How can a protein grip a helical surface covered in charge? The site considered here, on a group 1 truncated hemoglobin from unclassified Alphaproteobacteria, mixes many acidic side chains with a few basic ones and some leucines and isoleucines. Covering nonpolar atoms generally favors association, but stripping water from their charged neighbors carries a cost.

The target sequence is: MPNQGQTLFERIGGEFTINAVVDEFYDRVLNDDRINYFFDNISMDMQIRKLKVFLKLAFEEQKTYPSFEMRKAHAPLVERGLNDTHIDILLEHMTQTLKIHKVPLDVIEETINKIEKYRDDVLNR

The starting binder, a 126-residue nanobody, is: QVQLQESGGGLVQAGGSLRLSCAASGSTLRDKQVGWYRQAPGKEREFVAGITFIRRTKYADSVKGRFTISRDNAKNTVYLQMNSLKPEDTAVYYCAVSEDAGYIIIVDNEGSVDYWGQGTQVTVSS

Folding the sequences together gives this model.
């Protein structure tokens, strides 16, 4: 019988899988000329760590990231032209990365929909 | 090898409704982008609606607010609910599957379509 008591974190394969997913995600993003210029002057070590923490929280428990902090973090990028198209590109890379790492499709859908809820905060609107 | 079978077409009076179904066999639609296209006599085939695996949707301007695309993953089926039908909606409607079109961004270009159904006729009389 499937283990119905497992957390999302456990079902995805734990910290090892999250680390691999985040590393591949940023590799994809940094090689995509449509969006990589937003990362020119940013510490990628810090961005990698932030996303790893965010995904672990999203997979282990119900938690929301504060709207103010999300808006503050992305406001300079919005001034540089960050828009809905860029968010879609980032979500596409995340979705592809999760699929390649064999994350179940229902888990991918839930994860992407959770991230999607931050779109307006990221775009400061 | 995805085989697509449309159904639900027919003759309807203006202002009426129809629900088209696209049932797939041979492979799952679960992780694929699915769309509806239509072709009226003497016209090029045009995009009508598309849906991603996370149920993001896009509609042609001519059908927004009247048509709704949806998916039932358990039945491996995609639907097009068509309300407030007009004579201008008369066309052969095709189900379309794009394997590599992406998961978030809906591509409304028939060149991205990998598999087509046989089509179902929708005729709207005034």
């Amino acid at each position: 019988m499937p283990n119905q008591g497992q957390t999302l974190f456990e079902r995805i394969g734990g910290e090892f899988t999250i680390n691999a997913v985040v590393d591949e995600f940023y590799d994809r993003v940094l090689n995509d000329d449509r969006i990589n210029y937003f990362f020119d002057n940013i510490s990628m070590d810090m961005q990698i760590r932030k996303l790893k923490v965010f995904l672990k929280l999203a997979f282990e428990e119900q938690k929301t990231y504060p709207s103010f902090e999300m808006r503050k973090a992305h406001a300079p990028l919005v001034e540089r032209g960050l828009n809905d198209t860029h968010i879609d590109i980032l979500l596409e890379h995340m979705t592809q990365t999760l699929k390649i790492h064999k994350v179940p499709l229902d888990v991918i859908e839930e994860t992407i929909n959770k991230i999607e809820k931050y779109r307006d905060d990221v775009l400061n609107r | 090898q995805v085989q697509l079978q449309e159904s639900g077409g027919g003759l309807v009076q203006a202002g009426g409704s129809l629900r088209l179904s696209c049932a797939a066999s041979g492979s799952t639609l679960r992780d694929k982008q699915v769309g509806w296209y239509r072709q009226a006599p003497g016209k090029e085939r045009e995009f009508v609606a598309g849906i991603t695996f996370i149920r993001r949707t896009k509609y042609a301007d001519s059908v927004k607010g009247r048509f709704t695309i949806s998916r039932d993953n358990a039945k491996n089926t995609v639907y097009l609910q068509m309300n407030s039908l007009k004579p201008e909606d008369t066309a052969v409607y095709y189900c379309a599957v794009s394997e590599d079109a992406g998961y978030i961004i809906i591509v409304d270009n028939e060149g991205s379509v990998d598999y087509w159904g046989q089509g179902t006729q929708v005729t709207v009389s005034s």

Numbering runs sequentially along each chain rather than following an antibody scheme. All structures and binding changes are computed, not measured.

Initially, Arg30 and Asp31 in the binder's first binding loop, CDR1, form salt bridges with target Glu109 and Lys99, respectively. In CDR2, Phe53 rests on target Thr95, Ile108 and Glu109, Ile54 and Arg55 also meet Glu109, and Arg56 pairs with target Asp88 and Glu116. CDR3 lays Tyr103, Ile104 and Ile105 along the target stretch from Asp88 to Lys99. This design is the first lead, and each variant is made from the current lead and compared with it.

## Variant 1: Ile54Thr

Calculations indicate that Ile54Thr disfavors complex formation, so the starting design stays. Isoleucine at this CDR2 position lies against target Glu109. Threonine is also branched but is smaller and polar, and may cover that surface less well. The variant cannot be placed reliably, so its contacts are unknown.

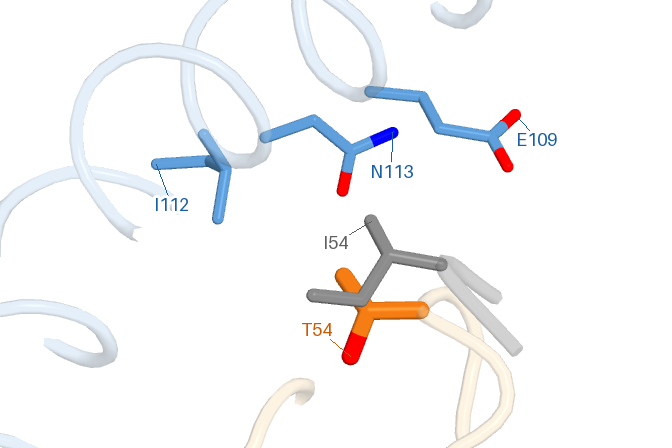
Ile54Thr is shown with the old side chain in gray, the new one in orange, and target Glu109, Ile112 and Asn113 in blue. These views use one predicted model apiece and draw its polar contacts as dashes; a bond that most other predictions lack is treated as absent in the text.

## Variant 2: Arg30Tyr

The modeled complex suggests that Arg30Tyr tightens binding, and it is carried forward. Arginine touches target Leu105 and forms a salt bridge with Glu109. Tyrosine lies across Leu105, Asp106 and Glu109 and hydrogen bonds to the glutamate, while binder Phe53 also gains contact with Leu105. Broader packing with a polar link retained appears to outweigh the lost charge pair.

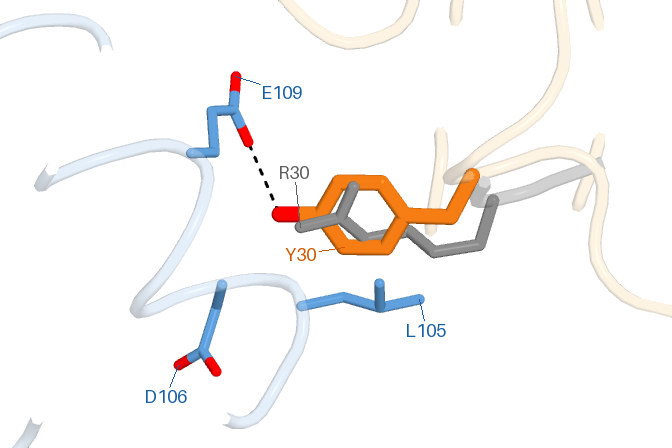
Arg30Tyr is shown with target Leu105, Asp106 and Glu109.

## Variant 3: Ile105Val

If Ile105Val is introduced in CDR3, the predicted verdict is improvement, and this variant becomes the current lead. Valine, one carbon smaller, keeps the contact with target Asp88 but lacks a backbone hydrogen bond to Glu92.

Elsewhere, binder Phe53 trades contact with target Glu109 for Lys99, and binder Arg55 settles against Glu109. Binder Tyr30 loses its hydrogen bond, and Asp31 leaves target Leu105. These mixed changes offer no clear explanation for the gain.

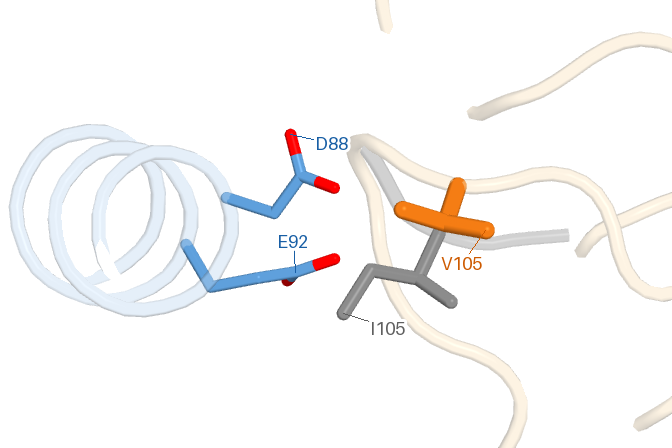
Ile105Val is shown with target Asp88 and Glu92.

## Variant 4: Ile104Leu

It would seem that Ile104Leu leaves predicted affinity lower, and it is not kept. Isoleucine at this CDR3 position contacts target Asp88, Leu91 and Glu92. Leucine retains the latter two and the backbone hydrogen bond to Glu92, but loses Asp88. Because the side chains are isomers, the difference probably lies in shape.

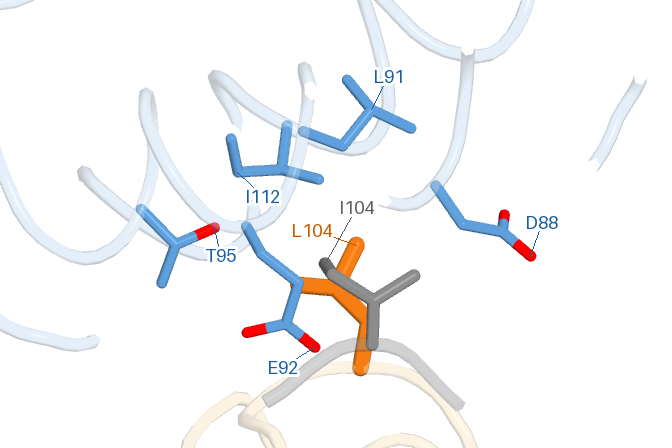
Ile104Leu is shown with target Asp88, Leu91, Glu92, Thr95 and Ile112.

## Variant 5: Arg55Lys

Once Arg55Lys is introduced in CDR2, the modeled interaction weakens, so arginine stays. Arginine rests against target Leu105 and Glu109 and forms a salt bridge with the latter. Lysine keeps only the packing against Glu109. Positive charge alone seems insufficient, perhaps because lysine lacks the reach and flat face of arginine.

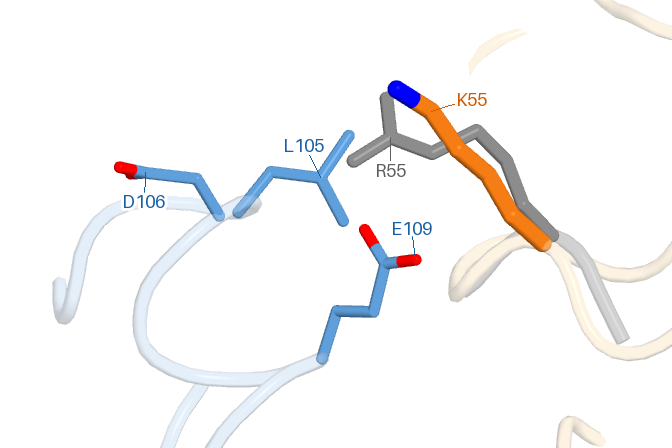
Arg55Lys is shown beside target Leu105, Asp106 and Glu109.

## Variant 6: Ile54Ser

Computationally, the binder carrying Ile54Ser binds far less favorably than the current lead and is set aside. Isoleucine now contacts target Glu109 and Ile112, whereas serine only grazes Asn113. Other contacts rearrange, and binder Tyr103 loses its hydrogen bond to target Gln96. As with threonine, a small polar group seems a poor replacement for nonpolar bulk.

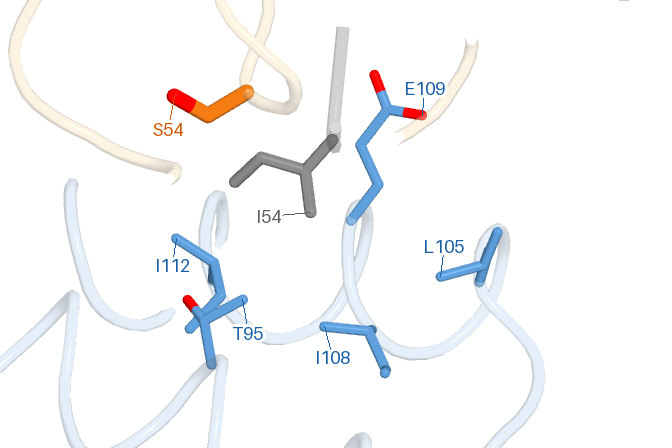
Ile54Ser is shown with target Thr95, Leu105, Ile108, Glu109 and Ile112.

## Variant 7: Arg55Tyr

Calculations indicate that Arg55Tyr is roughly neutral toward complex formation, and the current lead stands. Tyrosine gives up the salt bridge but covers both target Leu105 and Glu109, as arginine does here. Lysine loses both the bridge and Leu105, so the comparison suggests that a broad side chain can make up for a missing charge.

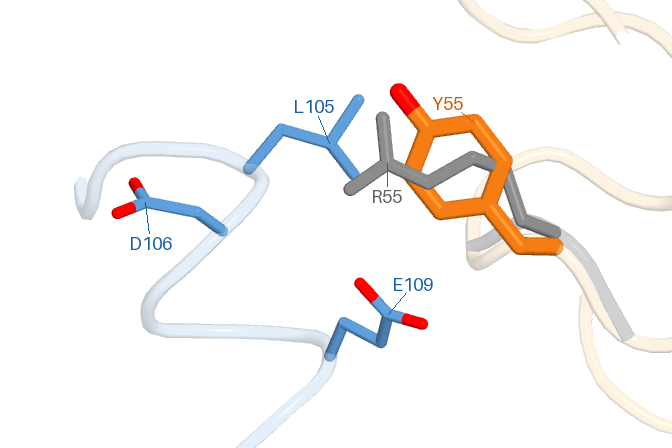
Arg55Tyr is shown with target Leu105, Asp106 and Glu109.

## Variant 8: Gly111Glu

The modeled complex suggests that Gly111Glu does not appreciably change binding, so glycine is retained. Neither residue at this CDR3 position makes lasting contact with the target. The added negative charge is presumably too far from the acidic site to matter.

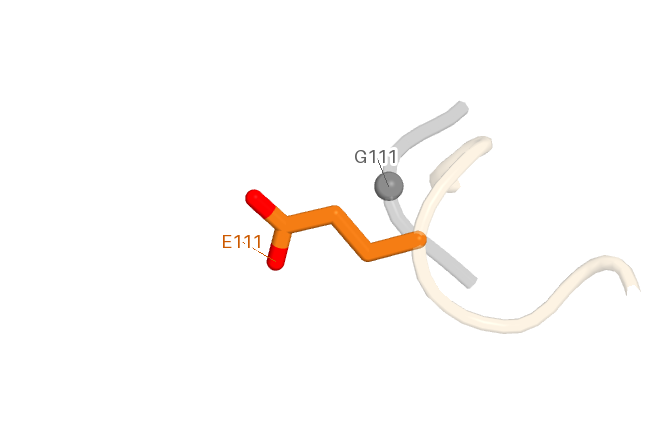
Gly111Glu is shown with no target residue close enough to draw.

## Variant 9: Ile104Gly

With Ile104Gly, the predicted verdict is severe impairment, and the current lead is unchanged. Glycine removes the side chain that lies against target Asp88, Leu91 and Glu92, and it allows the backbone more freedom. Either effect could contribute, but the variant's placement is too uncertain to describe new contacts.

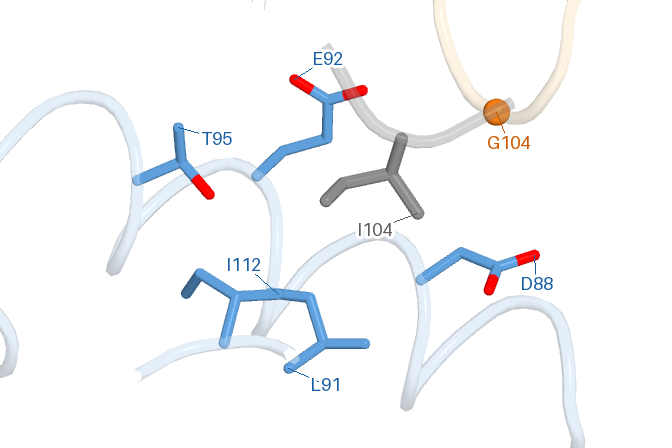
Ile104Gly is laid onto the earlier design's pose, with target Asp88, Leu91, Glu92, Thr95 and Ile112.

## Variant 10: Thr52Asn

It would seem that Thr52Asn leaves computed affinity higher, and it joins the current lead. Neither residue at this CDR2 position steadily touches the target, so the effect is probably indirect. Binder Tyr30 regains its packing against target Asp106 and Glu109 and its hydrogen bond to Glu109. Meanwhile, binder Phe53 leaves target Lys99, and binder Ile54 and Arg55 lose their packing against Glu109. A small adjustment of the loops may favor the tyrosine's contacts.

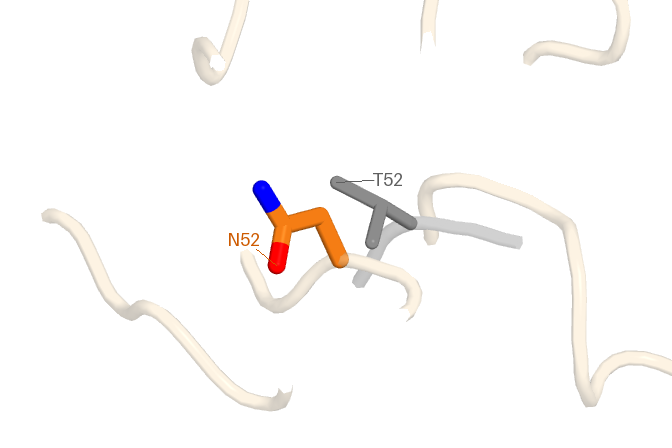
Thr52Asn is shown with no target residue near enough to include.

## Variant 11: Ile106Ser

Once Ile106Ser is introduced, the predicted interaction weakens greatly, so isoleucine stays. Neither side chain at this CDR3 position has a persistent target contact, yet the binder shifts. Its Tyr30 loses hold of target Asp106 and Glu109, its Ile54 meets Glu109, and its Tyr103 reaches Asp88 and Leu91. Ile106 may support the loop's shape from within the nanobody.

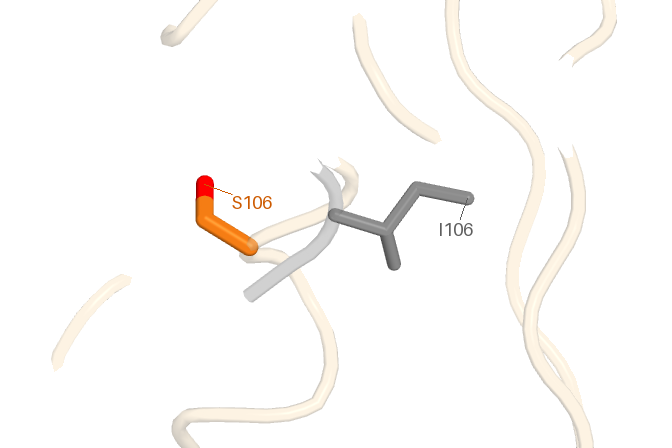
Ile106Ser is shown with the old binder laid onto the new pose and no target residue close enough to draw.

## Variant 12: Phe53Asn

Computationally, the binder carrying Phe53Asn binds much less favorably than the current lead and is dropped. The CDR2 phenylalanine spans target Thr95, Leu105, Ile108 and Glu109, while asparagine merely brushes Leu105. Binder Ile54 and Arg55 gain packing against Glu109, but Tyr30 loses its contacts with target Asp106 and Glu109. A short amide apparently cannot replace an aromatic ring on this largely nonpolar patch.

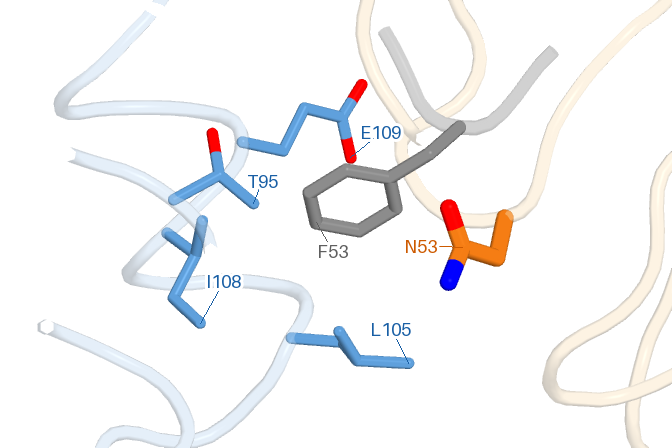
Phe53Asn is shown with target Thr95, Leu105, Ile108 and Glu109.

## Variant 13: Ile54Pro

Calculations indicate that Ile54Pro strongly disfavors complex formation, and it is not adopted. Isoleucine in the current lead rests on target Ile112, while the proline variant yields no dependable arrangement. Proline is largely nonpolar, but its ring has little reach and restricts the backbone. The position therefore seems to need suitable shape as well as nonpolar character.

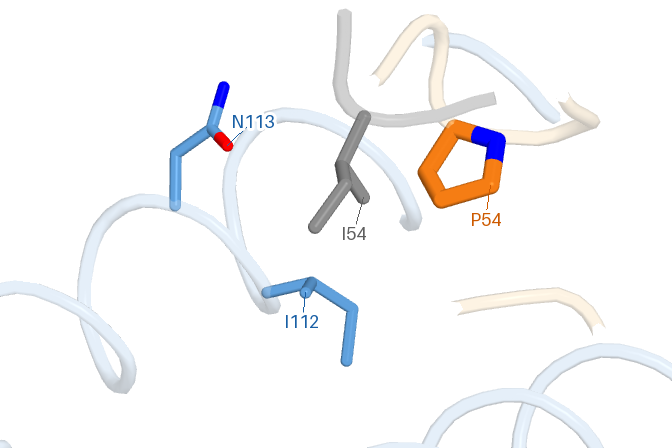
Ile54Pro is shown with target Ile112 and Asn113.

## Variant 14: Tyr30Phe

The modeled complex suggests that Tyr30Phe loosens binding, so tyrosine remains in CDR1. Phenylalanine preserves the contacts with target Leu105, Asp106 and Glu109 but cannot hydrogen bond to Glu109. Since only the hydroxyl is removed, that bond is the likeliest source of the difference.

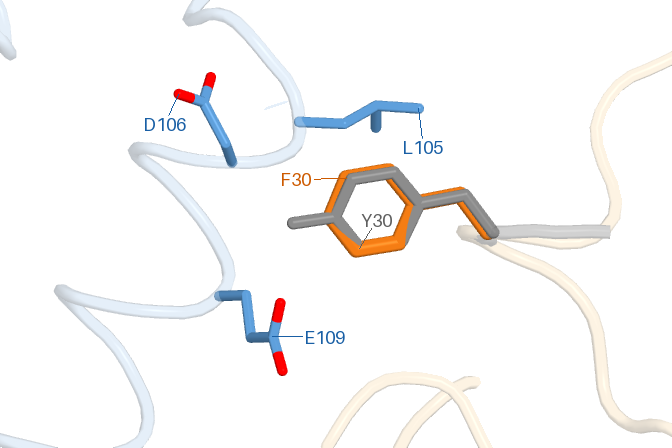
Tyr30Phe is shown with target Leu105, Asp106 and Glu109.

## Variant 15: Ile104Leu

If Ile104Leu is introduced again, now alongside Asn52, the predicted verdict is severe impairment, and isoleucine is kept. It still contacts target Asp88, Leu91 and Glu92, but this time the leucine variant cannot be positioned with confidence. The penalty is larger than before, suggesting that the cost of a substitution depends on the surrounding sequence.

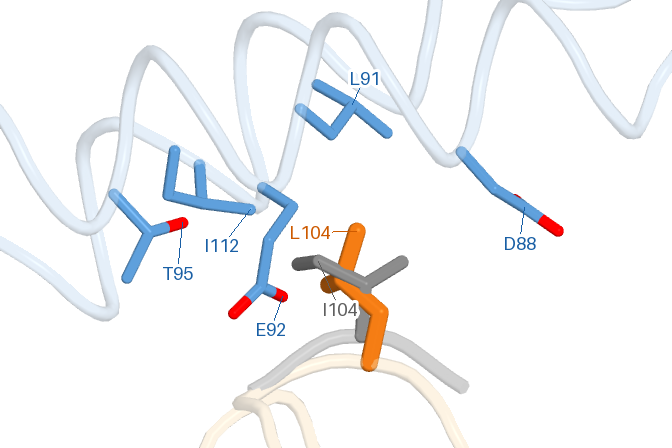
Ile104Leu is shown beside target Asp88, Leu91, Glu92, Thr95 and Ile112.

## Variant 16: Tyr30Val

It would seem that Tyr30Val leaves predicted affinity lower, and the current lead stands. Valine touches only target Leu105, giving up the contacts with Asp106 and Glu109 along with the hydrogen bond. It appears too short to span the surface that tyrosine covers.

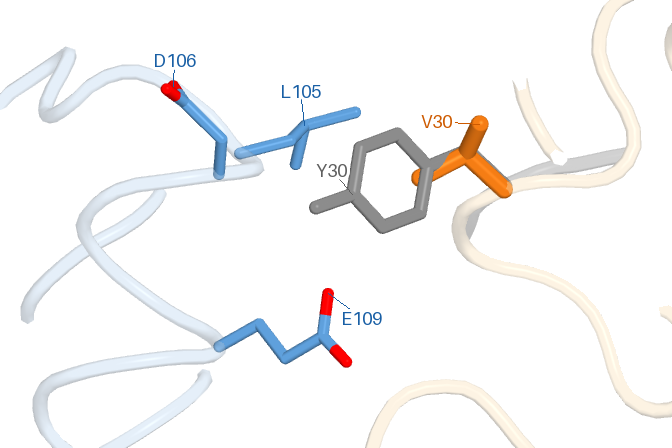
Tyr30Val is shown with target Leu105, Asp106 and Glu109.

## What the target wants

The best design overall carries Arg30Tyr, Thr52Asn and Ile105Val. It is predicted to bind far better than the starting nanobody, and its interface is modeled with confidence.

Its sequence is: QVQLQESGGGLVQAGGSLRLSCAASGSTLYDKQVGWYRQAPGKEREFVAGINFIRRTKYADSVKGRFTISRDNAKNTVYLQMNSLKPEDTAVYYCAVSEDAGYIVIVDNEGSVDYWGQGTQVTVSS

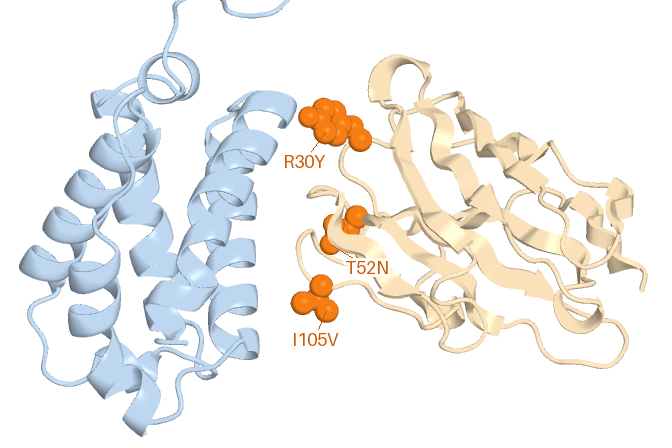
The whole final complex is shown with the target in pale blue, the binder in pale orange, and the side chains that differ from the start as orange spheres.

The predictions favor large, well-fitted nonpolar side chains despite the site's charge: binder Phe53 over target Thr95, Leu105 and Ile108, binder Ile54 on target Ile112, and binder Ile104 against target Asp88, Leu91 and Glu92. At binder position 30, they favor an aromatic ring whose hydroxyl can reach target Glu109. At position 55, arginine and tyrosine fare comparably. Asn52, Val105 and Ile106 are also preferred in the binder, although direct contacts do not explain why.

Other binder residues contribute contacts but are untested by substitution. Asp31 pairs with target Lys99, and Tyr103 lies along target Glu92, Thr95, Gln96 and Lys99. Arg56 bridges to target Asp88 and Glu116, although it sits near the like charge of Arg119.

In the binder, the predictions argue against small polar residues at 53, 54 and 106, proline at 54, leucine or glycine at 104, lysine at 55, and loss of the hydroxyl at 30. Overall, they favor a binder that closely covers the nonpolar patches on these helices and places polar groups where they can reach the neighboring carboxylates.